The target is S-adenosylmethionine decarboxylase proenzyme from Eubacteriales, or possibly one domain of it: MKYSGYHLVIDLFGCNFDQLENTEYIIEMLKKLARALDTKIVAKAFHKFHPQGFSGALIISESHITIHTWPEDAYIGIDIFTCSKCFDPRKIVAYLKENLIFKKVEIKEILRGKID

The starting binder is an antibody Fv with heavy and light variable domains: VH: QVQLPESGPRLVKPSETLSLTCSVSGESITDPNDKWTWIRQHPGKGLEWIGNIYFNGITNYSPSLKTRLTISIDTSKNQFYLRLNSATAADTAVYYCARRTPPRDSKTGKIYSMHVWGQGTTVTVSS VL: DIVMTQSPLSLPVTPGEPASISCRSSQSVQKIGRYYLLDWYLQKPGQSPQLLIYLADKRASGVPDRFSGSGSGTYFTLKISRVEAEDVGVYYCMQNTLQSATFGQGTKVEIK

Modelled complex:
């Protein structure tokens, strides 16, 4: 059974407020994550909301990485969509634990574009 | 309320490891925002930030000390630790532990910051 | 590394008169939103330091309103509108980033 893509949906709860408010830190962390996934960044879009919160998207050579922060809820949502089947969710979680301070993570893996 | 007594040997020989414990009482180490911090003060001098650790083990170290420095935490014992290898006389100081809670903007819009310091313990590095 | 330079290093004061301490950073102090991550501490004789001001201009809980902070960028000021005998000690500014902190060298305030 073949699939066109793999979608990793990541929820981080109990996040550190200083990190959530530091958009420069979040942007650089995302760029480093893309490199750790052995992929090339081809485009990017970022938006800081008022009074707080941030949305970011990186278009990578294999698809995309997105992030949304809710400082008021101490929450970060991350999506990683890739056409590569060779990523390990546990390695991504380890990377997030090394760079972000949070109490809990929830992960869902979704297979996209089934080809019969 | 919250107290942060420092403990450990007060006399350390040159080249040995300086080791201190900060015991946290009155509160559990659970808040992701708290910076569990080591600061020192050399005789007759000002304050020097050494580093901090978060509840999950993420650390930040002073660049001048980081090659010799390890800060660690044991949340089950409610303690965090300082280890400074290859001690020299230049490491003689009063050592403080502190909880530094950075400013937070909550849903209520209130911004506040709270800091608690230990009493400090004098460590002498001498032959 | 960010260097924090305080002036003056020694400040003799007369009770009832104003006092002012400056703190200069070698680089612009990090911000969260519009707020600078700049603290002021007081270490009274024989005591541990205590927080006076955070975010450059916010008074910590229990700090009298005669203390005020101001500044932006690389230059920050702590003012005491009317010095009292209990205000003696060493005042430190401190800059913060997500990954570090640096104290100024301190300003000793004493009654003249």
């Amino acid at each position: 059974m073949k699939y066109s893509g793999y979608h990793l949906v990541i929820d981080l709860f109990g996040c550190n407020f200083d990190q959530l408010e530091n958009t420069e830190y979040i942007i650089e962390m995302l760029k480093k994550l893309a490199r750790a996934l052995d992929t090339k960044i081809v485009a990017k879009a970022f938006h800081k909301f008022h009074p707080q919160g941030f949305s970011g998207a990186l278009i990578i050579s294999e698809s995309h990485i997105t992030i949304h922060t809710w400082p008021e809820d101490a929450y970060i949502g991350i999506d990683i969509f890739t056409c590569s089947k060779c990523f390990d969710p546990r390695k991504i979680v380890a990377y997030l634990k090394e760079n972000l301070i949070f109490k809990k993570v929830e992960i869902k893996e979704i297979l996209r574009g089934k080809i019969d | 309320q919250v107290q942060l007594p420092e403990s450990g040997p007060r006399l350390v020989k040159p080249s040995e490891t300086l080791s201190l414990t900060c015991s946290v009482s009155g509160e559990s180490i659970t808040d992701p925002n708290d910076k569990w911090t080591w600061i020192r003060q050399h005789p007759g001098k000002g304050l020097e930030w050494i580093g901090n650790i978060y509840f999950n083990g993420i650390t930040n170290y002073s660049p001048s000390l980081k090659t010799r420095l390890t800060i660690s935490i044991d949340t089950s014992k409610n303690q965090f630790y300082l280890r400074l290898n290859s001690a020299t006389a230049a490491d003689t100081a009063v050592y403080y532990c502190a909880r530094r809670t950075p400013p937070r903007d909550s849903k209520t819009g209130k911004i506040y910051s709270m800091h608690v310091w230990g009493q400090g313990t004098t460590v002498t590095v001498s032959s | 590394d960010i260097v924090m330079t305080q002036s003056p290093l020694s400040l003799p004061v007369t009770p009832g008169e104003p006092a002012s301490i400056s703190c200069r950073s070698s680089q612009s102090v990090q911000k969260i939103g519009r707020y600078y991550l700049l603290d002021w501490y007081l270490q009274k004789p024989g005591q541990s330091p205590q927080l006076l001001i955070y975010l450059a201009d916010k008074r910590a809980s229990g700090v009298p309103d005669r203390f005020s902070g101001s500044g932006s960028g690389t230059y920050f000021t702590l003012k005491i509108s009317r010095v009292e005998a209990e205000d003696v000690g060493v005042y430190y500014c401190m800059q913060n980033t997500l990954q570090s902190a640096t104290f100024g060298q301190g300003t000793k305030v004493e009654i003249k």

The site centres on two stretches of the target. One runs from Gly14 to Tyr25, passing from loop to helix and placing aromatic Phe17 near acidic Asp18 and Glu21. The other runs from Lys97 to Lys103 and includes a hydrophobic loop of Leu100, Ile101 and Phe102. At the start, both antibody chains meet the first stretch, while the heavy chain covers the second.

Residues are numbered sequentially along each chain, not by an antibody scheme. Nothing here is measured: all structures and outcomes are computed predictions.

## Step 1: Heavy position 33

Heavy Asn33→Leu probably leaves the binder holding the target far less tightly, according to the prediction. The original asparagine, in CDR-H1, hydrogen bonds to the backbone of target Phe17. With leucine, the antibody can no longer be placed reliably on the target.

Leucine is similar in size, but its side chain cannot hydrogen bond, so it may leave a backbone group covered and without a partner. The starting design remains the current lead.

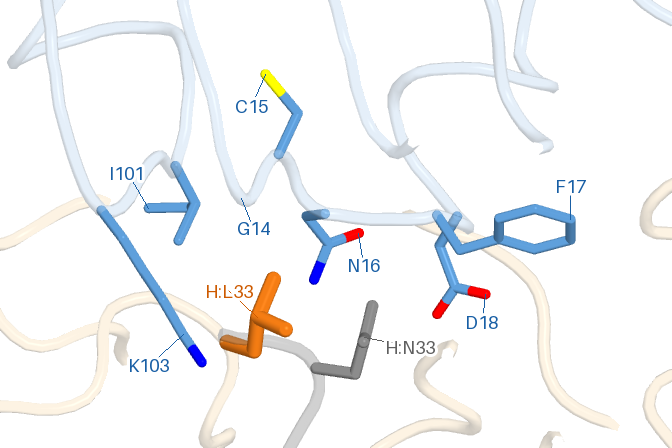
Heavy Asn33→Leu near target Asn16, Phe17 and Asp18, with the old side chain gray, the new one orange and target residues blue. Here and below, any dashes link polar atoms that lie close in one sampled model; only those that persist from model to model count as bonds in the text.

## Step 2: Heavy 58 and 102, light 30

With heavy Ile58→Met/heavy Pro102→Leu/light Gln30→Arg, the predicted affinity rises. In CDR-H2, heavy Met58 keeps isoleucine's contacts with target Leu100 and Ile101, and its longer, flexible chain also reaches Asn99. In CDR-L1, light Gln30 only grazes target Asn22, whereas arginine forms a salt bridge with target Asp18 and a hydrogen bond to its backbone. In CDR-H3, heavy Leu102 touches that aspartate less than proline does.

The new charge pair is a plausible source of the gain, but this step cannot separate the mutations. All three carry forward into the current lead.

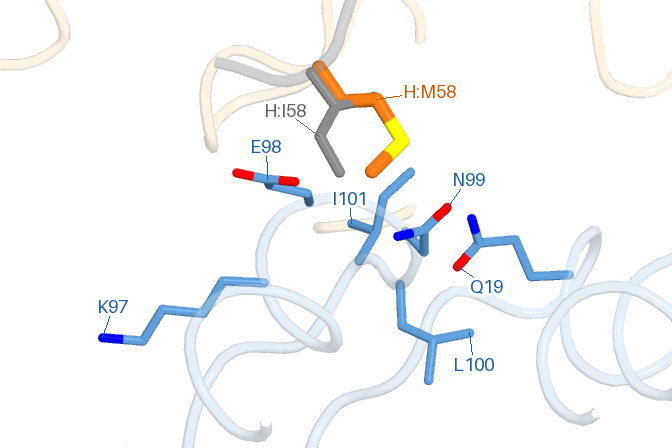
Heavy Ile58→Met beside target Glu98, Asn99, Leu100 and Ile101.

## Step 3: Heavy 32, 56 and 105

Introducing heavy Pro32→Leu/Asn56→Tyr/Asp105→Gly sharply decreases the modelled affinity. In the current lead, heavy Pro32 makes a backbone hydrogen bond to target Asn16 and rests against target Lys103. Heavy Asn56 lies against target Ile101, and heavy Asp105 has no lasting contact.

The variant has no dependable binding arrangement. Losing proline and adding glycine could loosen the loops, and tyrosine could crowd the interface, but the cause is unresolved. None of the mutations is kept.

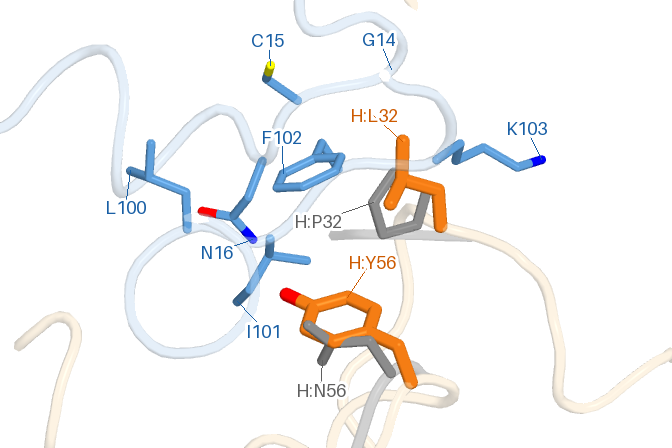
Heavy Pro32→Leu/Asn56→Tyr, laid onto the earlier design's pose, near target Asn16, Ile101 and Lys103.

## Step 4: Heavy 54, light 32 and 98

Heavy Tyr54→Met/light Ile32→Val/light Leu98→Phe is expected to leave the binder gripping much less tightly. All three original residues supply packing: heavy Tyr54 against target Ile101, light Ile32 against target Phe17 and Glu21, and light Leu98 against target Asp18, Gln19, Asn22 and Tyr25.

The replacements are all hydrophobic, yet no convincing complex emerges. This suggests that shape matters at one or more of these positions, and the current lead stands.

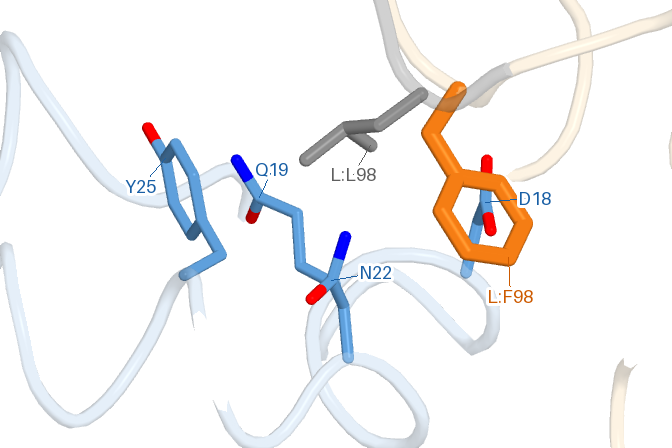
Light Leu98→Phe, laid onto the earlier design's pose, with target Asp18, Gln19, Asn22 and Tyr25.

## Step 5: Heavy 107, light 30 and 97

With heavy Lys107→Glu/light Arg30→Gln/light Thr97→Val, the computed affinity falls steeply, and the antibody's placement becomes uncertain. Heavy Lys107 pairs with target Asp73 in the starting design but has no stable partner in the current lead. Light Thr97 just brushes target Asp18, the salt-bridge partner of light Arg30.

Removing two positive charges and adding a negative one may suit this acidic patch poorly. The starting design does dock with light Gln30, though, so that reversion may not be the whole explanation. The set is dropped.

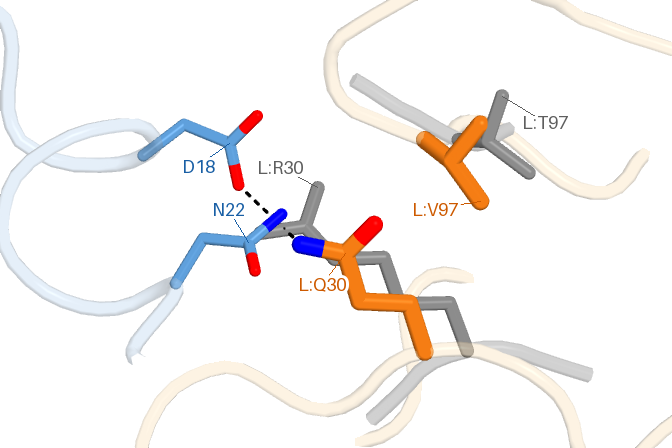
Light Arg30→Gln/Thr97→Val near target Asp18 and Asn22.

## Step 6: Light position 98

Introducing light Leu98→Ile decreases the predicted affinity. Leucine at this CDR-L3 position spans target Asp18, Gln19, Asn22 and Tyr25, while isoleucine retains only Asp18. Light Arg30 gains a salt bridge to target Glu21, apparently too little to compensate.

The two side chains have the same atoms, but isoleucine branches closer to the backbone. Leucine's more distant fork seems to fit this surface better, and it stays.

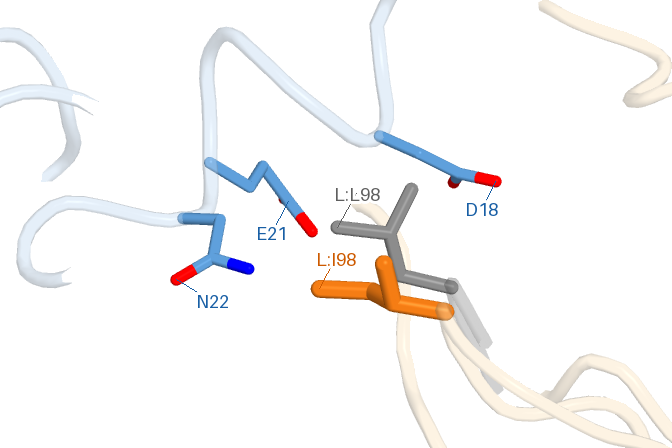
Light Leu98→Ile, with the old binder laid onto the new pose, near target Asp18, Glu21 and Asn22.

## Step 7: Light position 30

Light Arg30→Tyr probably leaves the binder far more weakly bound, the model predicts. Arginine's salt bridge and backbone hydrogen bond to target Asp18 give way to a glancing touch on target Asn22. Light Leu98 also loses its contact with target Gln19.

Tyrosine is large and can hydrogen bond, but it offers the aspartate no positive charge. This single mutation supports the idea that the charge pair matters, and the current lead keeps arginine.

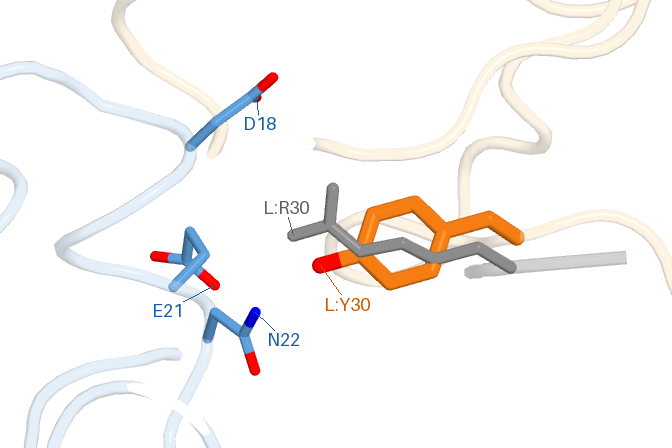
Light Arg30→Tyr with target Asp18, Glu21 and Asn22.

## Step 8: Heavy position 103

With heavy Pro103→Arg, the modelled affinity rises. Proline at this CDR-H3 position has no persistent contact, and arginine only skims target Phe17. Next door, however, heavy Leu102 now settles against Phe17, a natural pairing of an aliphatic side chain with an aromatic ring.

The benefit may therefore be indirect, with the removal of proline's backbone constraint letting the loop adjust. This variant becomes the current lead.

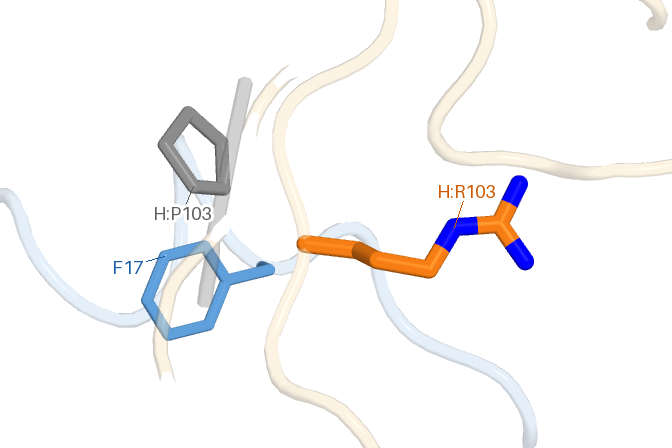
Heavy Pro103→Arg beside target Phe17.

## Step 9: Heavy 30 and 54, light 98

Introducing heavy Thr30→Asn/heavy Tyr54→His/light Leu98→Pro greatly decreases the computed affinity. Heavy position 30 still grazes target Lys103, and heavy position 54 still meets target Ile101. Light Pro98, however, keeps only target Asp18, giving up Gln19, Asn22 and Tyr25. Heavy Met58 also loses a contact it has by now made with target Glu98.

The shrunken footprint at light 98 echoes step 6 and makes proline a suspect, though the heavy mutations may contribute. The current lead is unchanged.

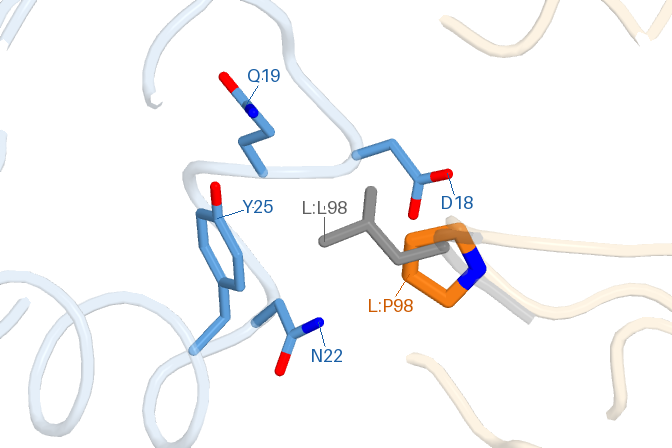
Light Leu98→Pro with target Asp18, Gln19, Asn22 and Tyr25.

## Step 10: Heavy position 30

Heavy Thr30→Gln is predicted to leave the binder holding on about as tightly as before. Both polar side chains make only faint contact with target Lys103. This CDR-H1 position appears to sit at the rim of the interface, where extra length adds little. Threonine stays.

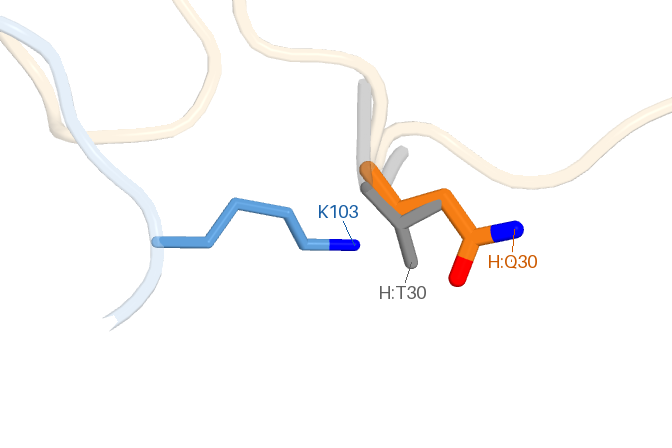
Heavy Thr30→Gln near target Lys103.

## Step 11: Heavy 109, light 34 and 57

With heavy Gly109→Lys/light Arg34→Gly/light Asp57→Ser, the expected affinity stays roughly where it is. These positions lie in CDR-H3, CDR-L1 and CDR-L2, and none engages the target consistently before or after. Each mutation alters a charge, which suggests that charge counts for less away from the contact surface, although opposing effects could cancel. The set is not adopted.

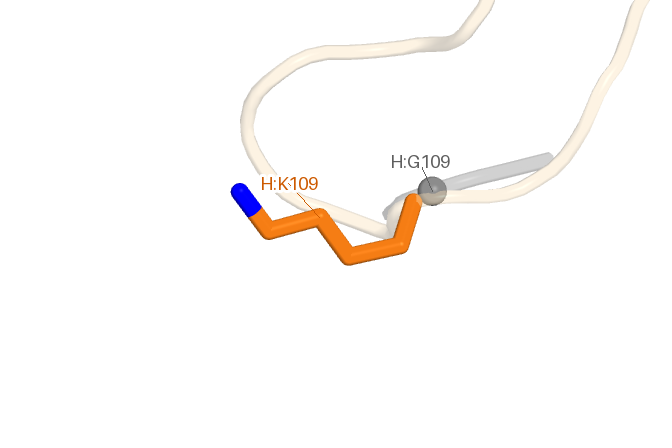
Heavy Gly109→Lys, with no target residue close enough to draw.

## Step 12: Heavy position 102

Introducing heavy Leu102→His lowers the predicted affinity. Leucine lies against both target Phe17 and Asp18, while histidine keeps only Phe17. The effect also crosses to the other chain, where light Arg30 loses its salt bridge and hydrogen bond to target Asp18.

A flat, more polar ring may disturb how the two chains close around that aspartate. The current lead retains leucine.

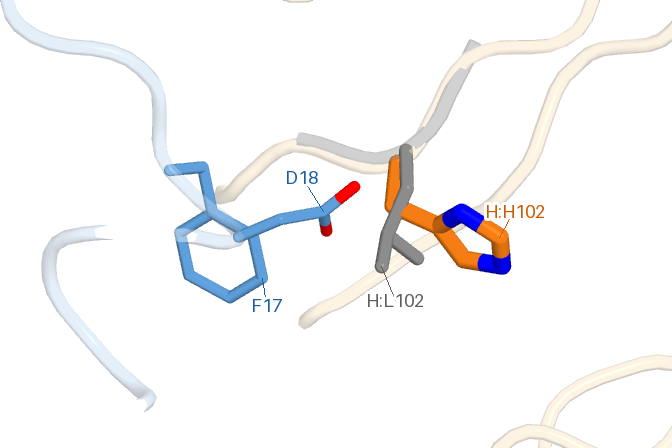
Heavy Leu102→His beside target Phe17 and Asp18.

## Step 13: Light position 36

Light Tyr36→Ser probably leaves binding about as tight, going by the model. Neither residue at this CDR-L1 position makes sustained contact with the target, which may be why losing a whole aromatic ring costs so little. The mutation is not carried forward.

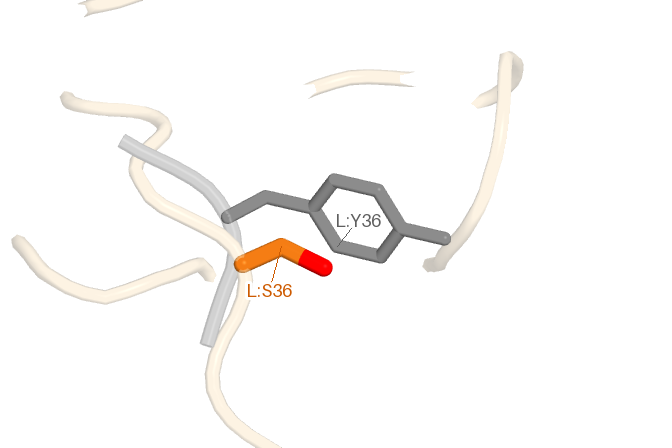
Light Tyr36→Ser, with no target residue near enough to show.

## Step 14: Heavy position 32

With heavy Pro32→Lys, the computed affinity falls a long way. Proline's backbone hydrogen bond to target Asn16 and its packing against target Lys103 are replaced by a contact with target Ile101. Heavy Met58 also loses touch with target Glu98.

Proline's ring may hold CDR-H1 in the shape that hydrogen bond needs, an idea that also fits the leucine variant in step 3. Repulsion from target Lys103 could add to lysine's cost. Proline stays.

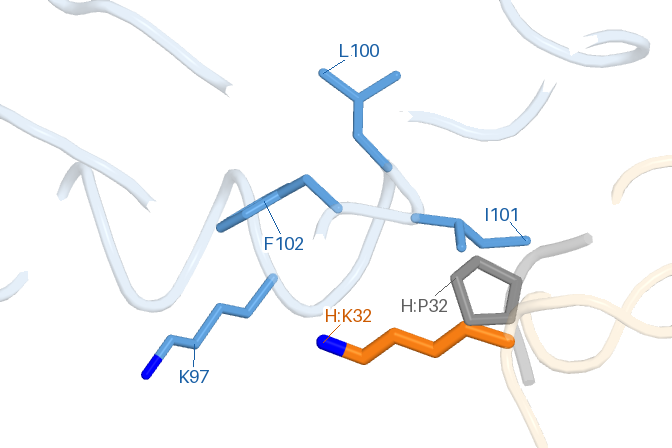
Heavy Pro32→Lys, with the old binder laid onto the new pose, near target Leu100, Ile101 and Phe102.

## Step 15: Heavy position 111

Introducing heavy Ile111→Tyr decreases the modelled affinity. Either side chain at this CDR-H3 position sits against target Phe17, so the visible losses are elsewhere. Heavy Leu102 no longer packs against target Asp18, and light Arg30 loses its salt bridge to the same residue.

The bulkier ring may nudge its neighbours out of place while keeping its own contact. The current lead keeps isoleucine.

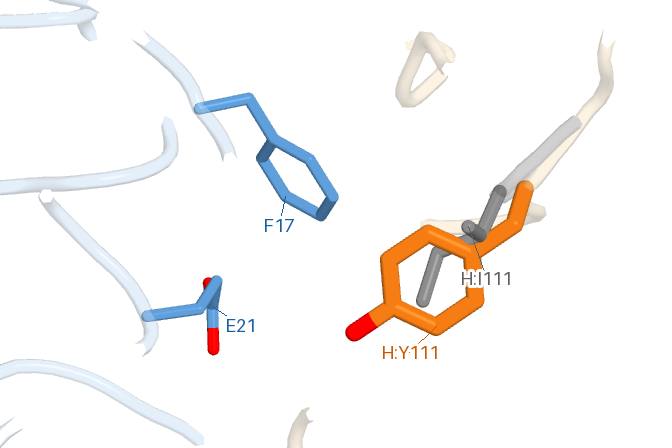
Heavy Ile111→Tyr with target Phe17 and Glu21.

## The resulting design

The best design overall is the one from step 8, carrying heavy Ile58→Met/Pro102→Leu/Pro103→Arg and light Gln30→Arg. It is predicted to bind far better than the start, with a confidently modelled interface.

Its sequence is: VH: QVQLPESGPRLVKPSETLSLTCSVSGESITDPNDKWTWIRQHPGKGLEWIGNIYFNGMTNYSPSLKTRLTISIDTSKNQFYLRLNSATAADTAVYYCARRTLRRDSKTGKIYSMHVWGQGTTVTVSS VL: DIVMTQSPLSLPVTPGEPASISCRSSQSVRKIGRYYLLDWYLQKPGQSPQLLIYLADKRASGVPDRFSGSGSGTYFTLKISRVEAEDVGVYYCMQNTLQSATFGQGTKVEIK

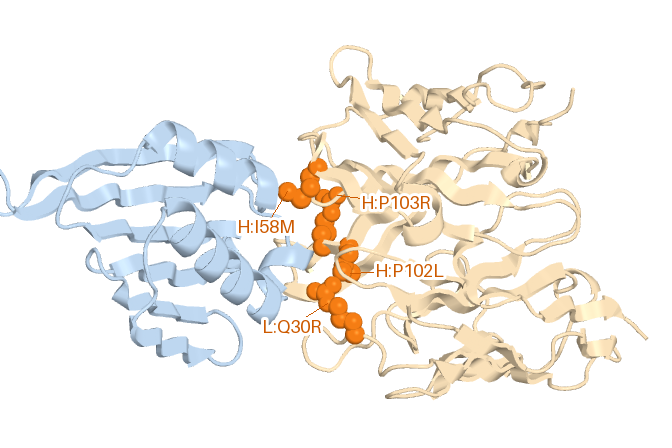
The whole final complex, with the target pale blue, the binder pale orange and side chains that differ from the start as orange spheres.

## What this target wants

The predictions favor positive charge facing the target's acidic residues. Light Arg30 on target Asp18 has the most direct support. In the final complex, heavy Lys35 also pairs with that aspartate, and heavy Arg104 forms a salt bridge with target Glu21 and a hydrogen bond to target Gln52, though neither is tested by mutation.

They also favor closely fitted aliphatic side chains: heavy Leu102, heavy Ile111 and light Ile32 around target Phe17, and light Leu98 reaching from target Asp18 to Tyr25. Heavy position 103 does better as arginine than as proline, perhaps through loop shape. In CDR-H1, rigid heavy Pro32 and polar heavy Asn33 supply hydrogen bonds to target Asn16 and Phe17. Heavy Tyr54, Phe55, Asn56 and Met58 form a largely hydrophobic cover over target Ile101, although no step isolates their contributions.

The changes to avoid, on these predictions, are replacing heavy Pro32, removing the polar group of heavy Asn33, losing the charge of light Arg30, reshaping light Leu98, and putting aromatic rings at heavy 102 or 111. Those last two mutations keep their contact with target Phe17 yet disrupt the pairing at target Asp18, so a mutation's neighbours deserve as much attention as the side chain itself.